A phenylalanine on one strand of the target lies at the centre of the binding site, flanked by a tyrosine and a proline. The target is a cupredoxin domain-containing protein from Alicyclobacillus, and the binder is a 112-residue nanobody. All structures and effects on binding described here come from computer prediction, with no laboratory test behind them.

Target sequence: MHRKPPFLKIAQVFIPPLISLMLWGCMSMVSLRMDSGHVASLQIPPVWAQTNVRIVLRDGGIQPVQIETAAGEAVHLTVVNEGLQVHNLVIPDFYVFLPNLSAGEQTTASFTPSRAGRFPYYSDKAVNGRRQPEPGMQGTLIVR

Starting nanobody: EVQLVESGGGLVQAGGSLRLSCVASGIGARLENMAWYRQPPGNERDWVATIYGGHINYADSVKGRFTVSRDNAKNTLYLQMNSLEPEDTATYYCWDYFEDIWGQGTLVTVSS

Here is the predicted structure of the unmutated complex.
Amino acid sequence: MHRKPPFLKIAQVFIPPLISLMLWGCMSMVSLRMDSGHVASLQIPPVWAQTNVRIVLRDGGIQPVQIETAAGEAVHLTVVNEGLQVHNLVIPDFYVFLPNLSAGEQTTASFTPSRAGRFPYYSDKAVNGRRQPEPGMQGTLIVR
Amino acid sequence: EVQLVESGGGLVQAGGSLRLSCVASGIGARLENMAWYRQPPGNERDWVATIYGGHINYADSVKGRFTVSRDNAKNTLYLQMNSLEPEDTATYYCWDYFEDIWGQGTLVTVSS
Repeated sequence: MHRKPPFLKIAQVFIPPLISLMLWGCMSMVSLRMDSGHVASLQIPPVWAQTNVRIVLRDGGIQPVQIETAAGEAVHLTVVNEGLQVHNLVIPDFYVFLPNLSAGEQTTASFTPSRAGRFPYYSDKAVNGRRQPEPGMQGTLIVR
Repeated sequence: EVQLVESGGGLVQAGGSLRLSCVASGIGARLENMAWYRQPPGNERDWVATIYGGHINYADSVKGRFTVSRDNAKNTLYLQMNSLEPEDTATYYCWDYFEDIWGQGTLVTVSS
């Protein structure tokens, strides 16, 4: 009885949409102006329609390490390589596969996430015919 | 080593159609994760479409006009281009994500 309960891996799996995450995005602008014929409803402001993100690649680093957006909203990426080595950016779950960028090069991409969840993005390299993420060059795309 | 060869480019009038081919050869050649890119004269390469497994994505500028398909028996990736516009004028390249290999390109010229 002296064993600590096994830390059950609360799966970092994609939890089916927890409505509770949306409650955080509510601005404090809940409408309390109740017309007599209406049920009080939480009037959540629309999520802004676009997410514009600059991703900076460095040798062994990526910024930002986290991007938040919403399903159905377009994401416009600007990806710049400020490192000395060649790097790319991939978001496999949304079929974003950018070609290699030499030092100082940049590119843009657009995509619209089709589903909520947490998705990796990273720079990778071909090693013996297989793609492998570069150490330290991974981030998380959070789609609500 | 994997090699990619594009073909099927040419001169076409606006509103016309072309089908580009990309033949992959060599050890490890497969059409699992590939893309079409294009480079307009004097400009940088632009993404056109990606195929990854059974999923195909298109750039917004070509959605509904271009279709990617593949023939695994011929190791060939296709780009069917319909309703061509002068802005589609470019050298078209196929790219293999896994090997990071480009073809030599095929020129498409769309005249008004």

Residues are numbered sequentially along each chain, not by an antibody scheme. The central phenylalanine is target F97, which meets binder N33 in CDR1, Y52 in CDR2 and Y97 in CDR3. Binder Y52 and H55 lie against target Y95, while Y37, W95 and W102 gather around target P99. Binder Y97 also reaches target V90, D124 and R131. Each mutant is built on the running best and compared with it.

The mutant N33Q/Y52F/F98L is predicted to be neutral. Glutamine at 33 loses steady contact with target F97, and leucine at 98 only grazes target R131, against which the phenylalanine rested. F52 still covers target Y95 and F97, so that packing does not need the hydroxyl. Opposing effects could cancel here, and the starting design remains the running best.

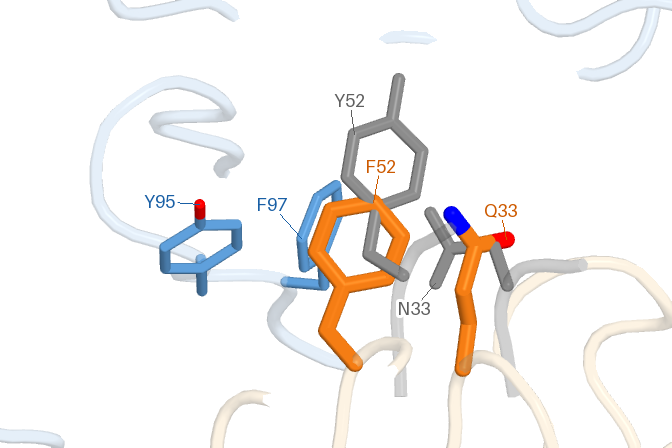
Y52F and N33Q beside target Y95 and F97, with old side chains in gray, new ones in orange and target residues in blue. Throughout, dashed lines are the polar contacts of just the one model drawn; some don't hold up in repeat predictions, and the text doesn't count them.

Y52H/Y97H/F98L comes out behind in the prediction. The model cannot place this mutant with confidence, so its contacts are unknown. Smaller, more polar histidines may be poor substitutes for the two tyrosines bordering target F97, but no single mutation can be blamed. None is kept.

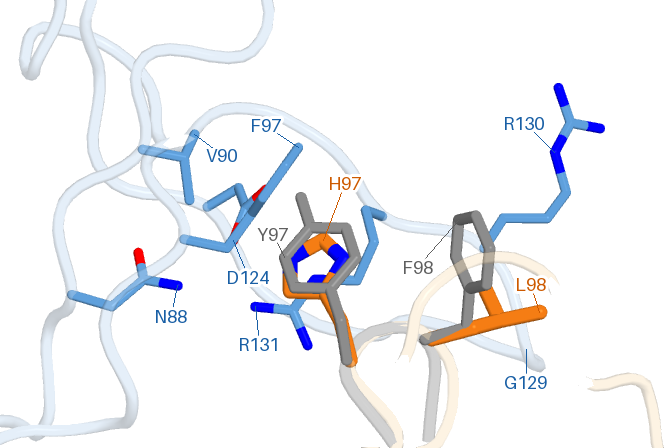
Y97H and F98L laid onto the earlier pose, near target V90, F97, D124 and R131.

With N33I, predicted affinity rises sharply. Isoleucine lies against target F97 just as asparagine did, but offers the ring a hydrocarbon surface, which probably avoids the cost of burying a polar amide. The binder also shifts, bringing its W95 against target L98. This mutant becomes the running best.

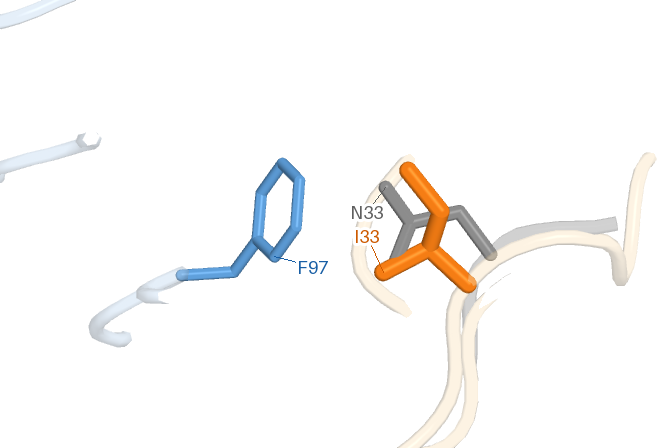
N33I next to target F97.

E32D/T50L/F98N outperforms the running best in silico. In CDR2, T50 only brushed target Y95, whereas the larger, nonpolar leucine packs against both Y95 and F97. Position 98 trades packing on target R131 for a backbone hydrogen bond to it, and neither acid at 32 makes lasting contact. The leucine is a plausible source of the gain, though it is not tested alone. All three mutations are carried forward.

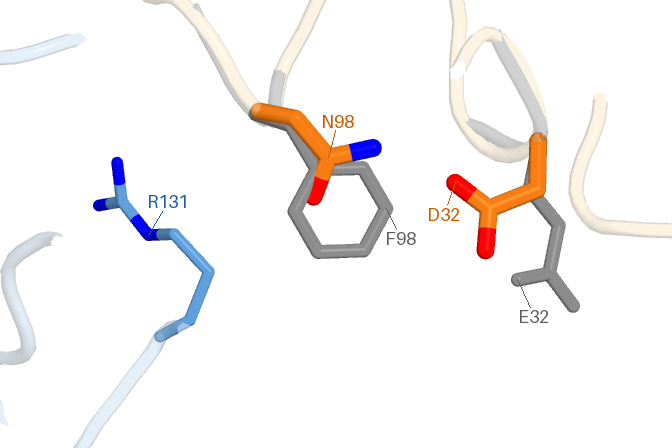
F98N and E32D with target R131, the old binder laid onto the new pose.

Y52G/H55N/Y97F is predicted to weaken binding greatly. Glycine removes the side chain that covered target Y95 and F97, and phenylalanine at 97 lacks the hydroxyl needed to hydrogen-bond to target D124. N55 preserves the histidine's packing and hydrogen bond with target Y95. The contacts therefore point toward positions 52 and 97, without separating them, and the mutant is discarded.

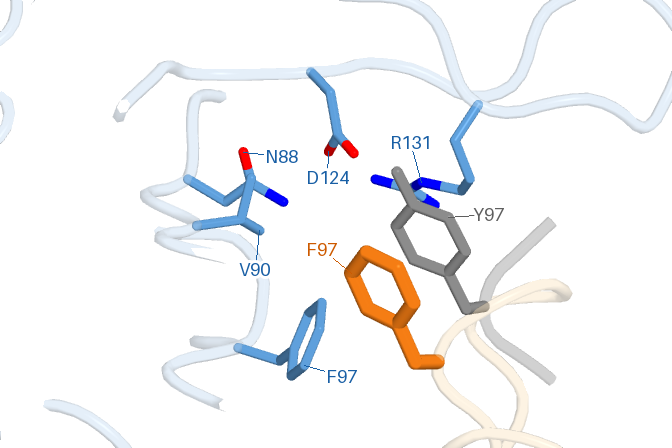
Y97F among target V90, F97, D124 and R131.

L50Y falls far behind in the prediction. The tyrosine reaches target F97 but no longer Y95, and as the binder moves, its N98 loses the backbone hydrogen bond to target R131. A large, rigid ring may fit poorly in the space leucine occupies, so L50 stays.

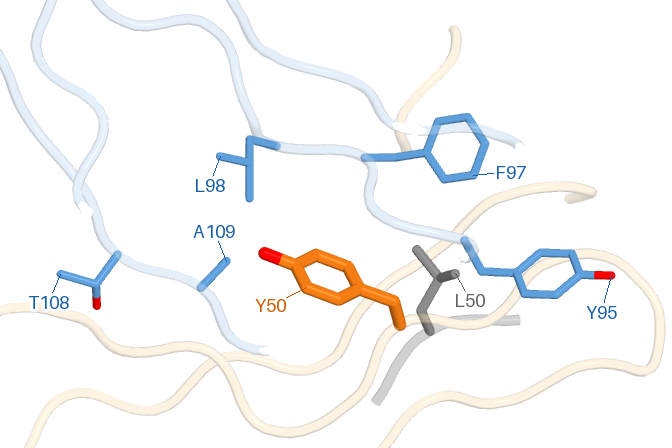
L50Y near target Y95, F97 and L98.

L50I also underperforms by a wide margin in silico. It likewise keeps target F97 and loses Y95. Isoleucine has the same volume as leucine but branches closer to the backbone, which suggests that this position depends on shape as well as size and hydrophobicity. Leucine is again retained.

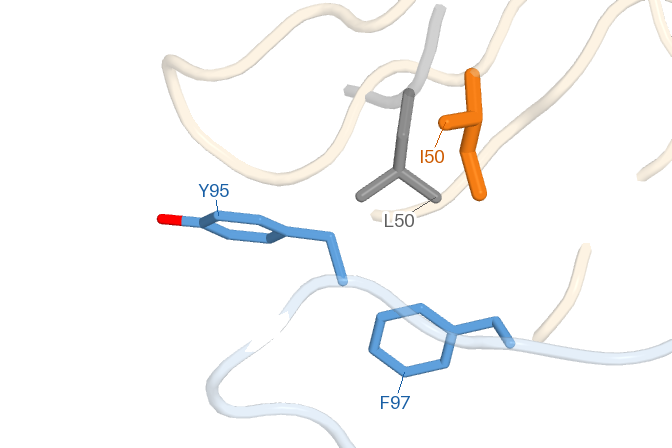
L50I beside target Y95 and F97.

The reverse exchange in CDR1, I33L, is predicted to be deleterious. Both isomers contact target F97, so the contacts do not explain the difference, although the pose changes. I33 stays. Evidently, the model prefers opposite isomers at two positions facing the same ring.

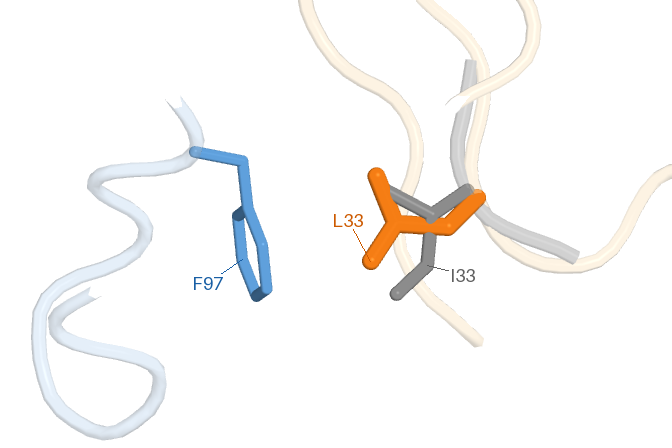
I33L next to target F97.

E99R, in CDR3, is predicted to strengthen binding. The glutamate had no stable partner, and the arginine only skims target A126 and G129. In the adjusted pose, binder Y97 gains a backbone hydrogen bond to target R131 while N98 loses its own. Binder W95 stops packing against target L98, and binder D100 against target N100. These exchanges offer no clear explanation, though reversing the charge may help CDR3 settle differently. E99R joins the running best.

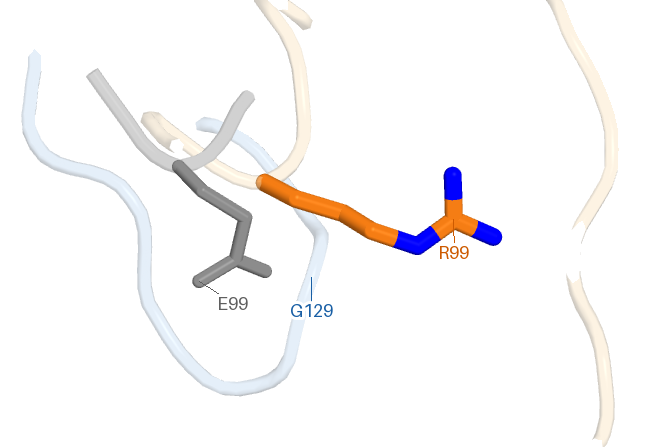
E99R near target G129.

With N98D, predicted affinity falls steeply. The asparagine makes only glancing contact with target A126, G129, R130 and R131, and the aspartate does much the same, minus R130. An acid might seem suited to nearby arginines, yet no salt bridge appears. The contacts leave the size of the loss unexplained, and N98 is kept.

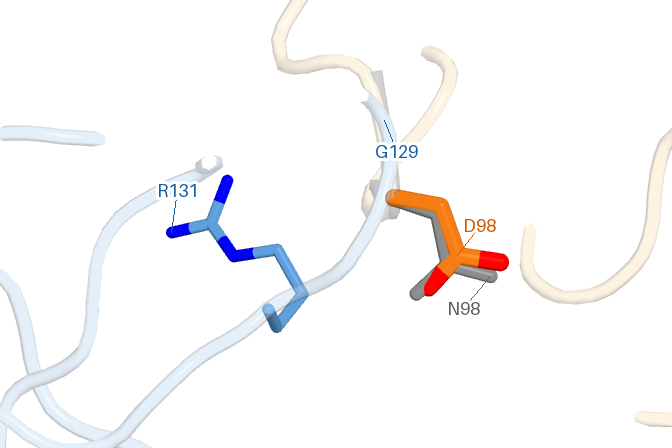
N98D near target G129 and R131, the old binder laid onto the new pose.

L50Y/Y52E/Y97Q comes out far behind in the prediction. No reliable pose emerges. The mutant replaces three side chains that contact target F97, two of them with polar, nonaromatic residues. L50Y is already unfavorable alone, so little can be concluded about the other two mutations, and all are dropped.

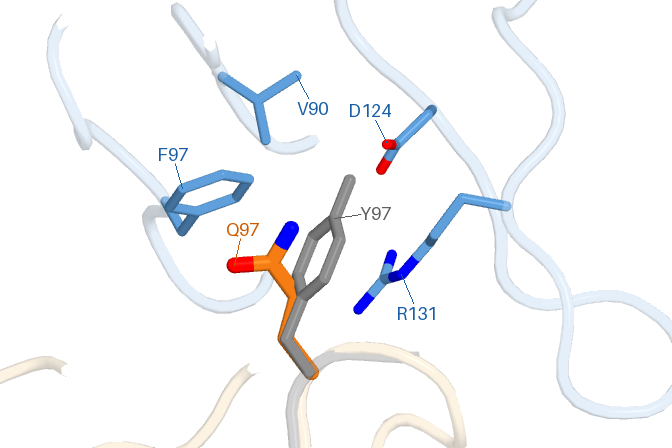
Y97Q laid onto the earlier pose, among target V90, F97, D124 and R131.

D100F is predicted to be strongly deleterious. Binder D100, in CDR3, hydrogen-bonds to target N100, which a phenylalanine side chain cannot do. The mutant has no dependable pose, so the lost bond and the added bulk both remain possible causes. The aspartate stays.

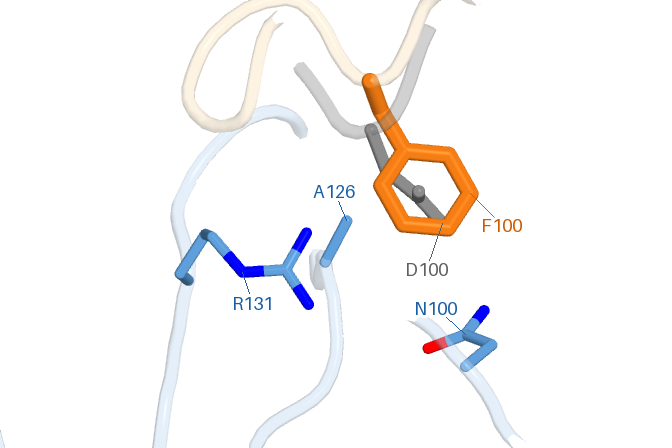
D100F near target N100, A126 and R131.

Y97V drastically underperforms in silico. The tyrosine packs against target V90, F97 and R131, and hydrogen-bonds to D124 and, through the backbone, to R131. Valine is presumably too short to span these partners, and the model finds no convincing placement for the mutant. It is set aside.

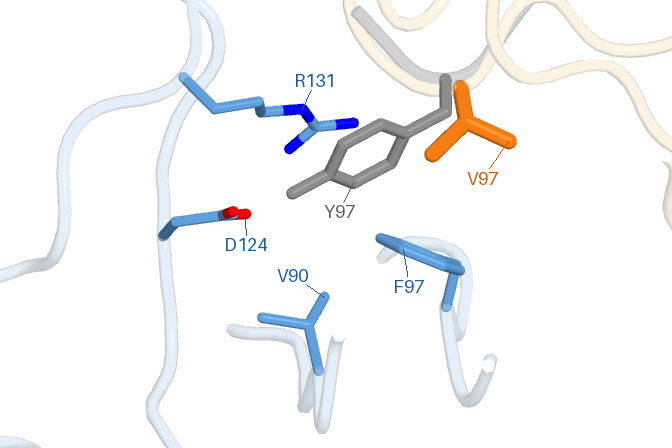
Y97V laid onto the earlier pose, among target V90, F97, D124 and R131.

For Y97F alone, predicted affinity again falls sharply. The ring still packs against target V90, F97 and R131, and binder W95 even regains target L98, but the hydrogen bonds to D124 and R131 disappear. Since only a hydroxyl has been removed, its bond to D124 probably helps hold CDR3 in position. Y97 is retained.

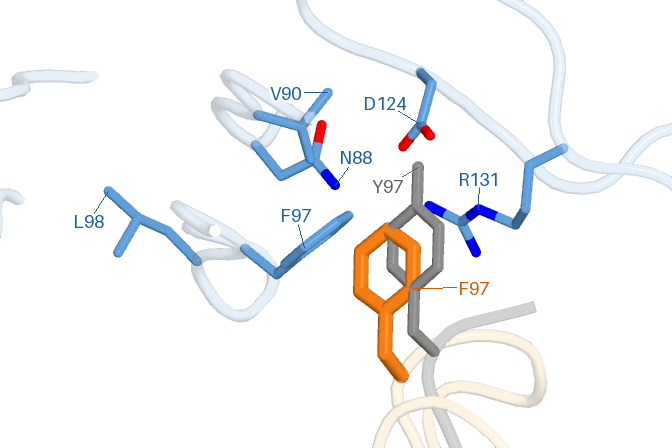
Y97F with target V90, F97, L98, D124 and R131.

N98W is predicted to weaken binding severely. Where asparagine only grazed the target, tryptophan packs against R131 and forms a backbone hydrogen bond to it. Binder W95 and D100 also recover their packing against target L98 and N100, respectively. The contacts thus fail to explain the outcome, a reminder that more contact need not mean a better design. N98 stays.

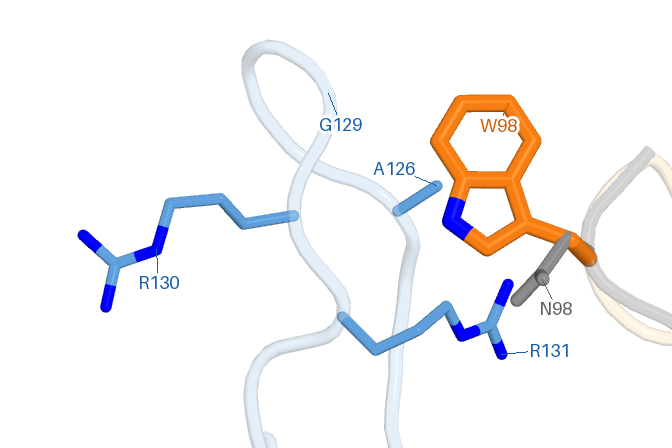
N98W near target A126, G129, R130 and R131, the old binder laid onto the new pose.

Y52K comes out ahead in the prediction. Lysine packs against target Y95 and F97, as tyrosine did, in a shifted pose. Its long hydrocarbon stem can lie along aromatic rings, and its positive tip may interact favorably with their faces, though the contacts do not establish this. The mutation is kept.

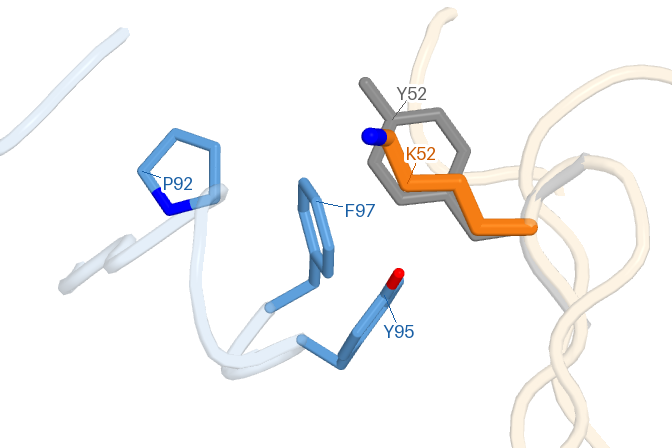
Y52K beside target P92, Y95 and F97, the old binder laid onto the new pose.

The best design overall carries E32D, N33I, T50L, Y52K, F98N and E99R. It is predicted to bind far better than the starting nanobody, and its interface is modelled with confidence.

Final nanobody: EVQLVESGGGLVQAGGSLRLSCVASGIGARLDIMAWYRQPPGNERDWVALIKGGHINYADSVKGRFTVSRDNAKNTLYLQMNSLEPEDTATYYCWDYNRDIWGQGTLVTVSS

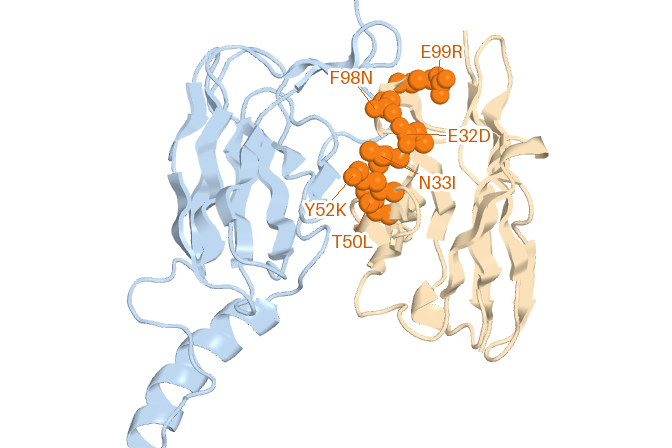
The final complex, with the target in pale blue, the binder in pale orange and side chains that differ from the start as orange spheres.

The predictions favor a binder that surrounds target F97 with well-fitted side chains: isoleucine at 33, leucine at 50 and lysine at 52, the last also covering target Y95 alongside H55. They favor tyrosine at binder 97, with its ring against target V90, F97 and R131 and its hydroxyl on D124. Elsewhere in CDR3 they prefer asparagine at 98, arginine at 99 and an aspartate at 100 to hydrogen-bond to target N100. Binder Y37, W95 and W102 enclose target P99, and framework residues Y37, E44, R45 and W47 meet the target's N-terminal segment, although no mutant tests these contacts.

The changes to avoid, according to the model, are swapping leucine and isoleucine at 33 or 50, placing tyrosine at 50, removing the hydroxyl or ring at 97, introducing aspartate or tryptophan at 98, and replacing D100 with phenylalanine.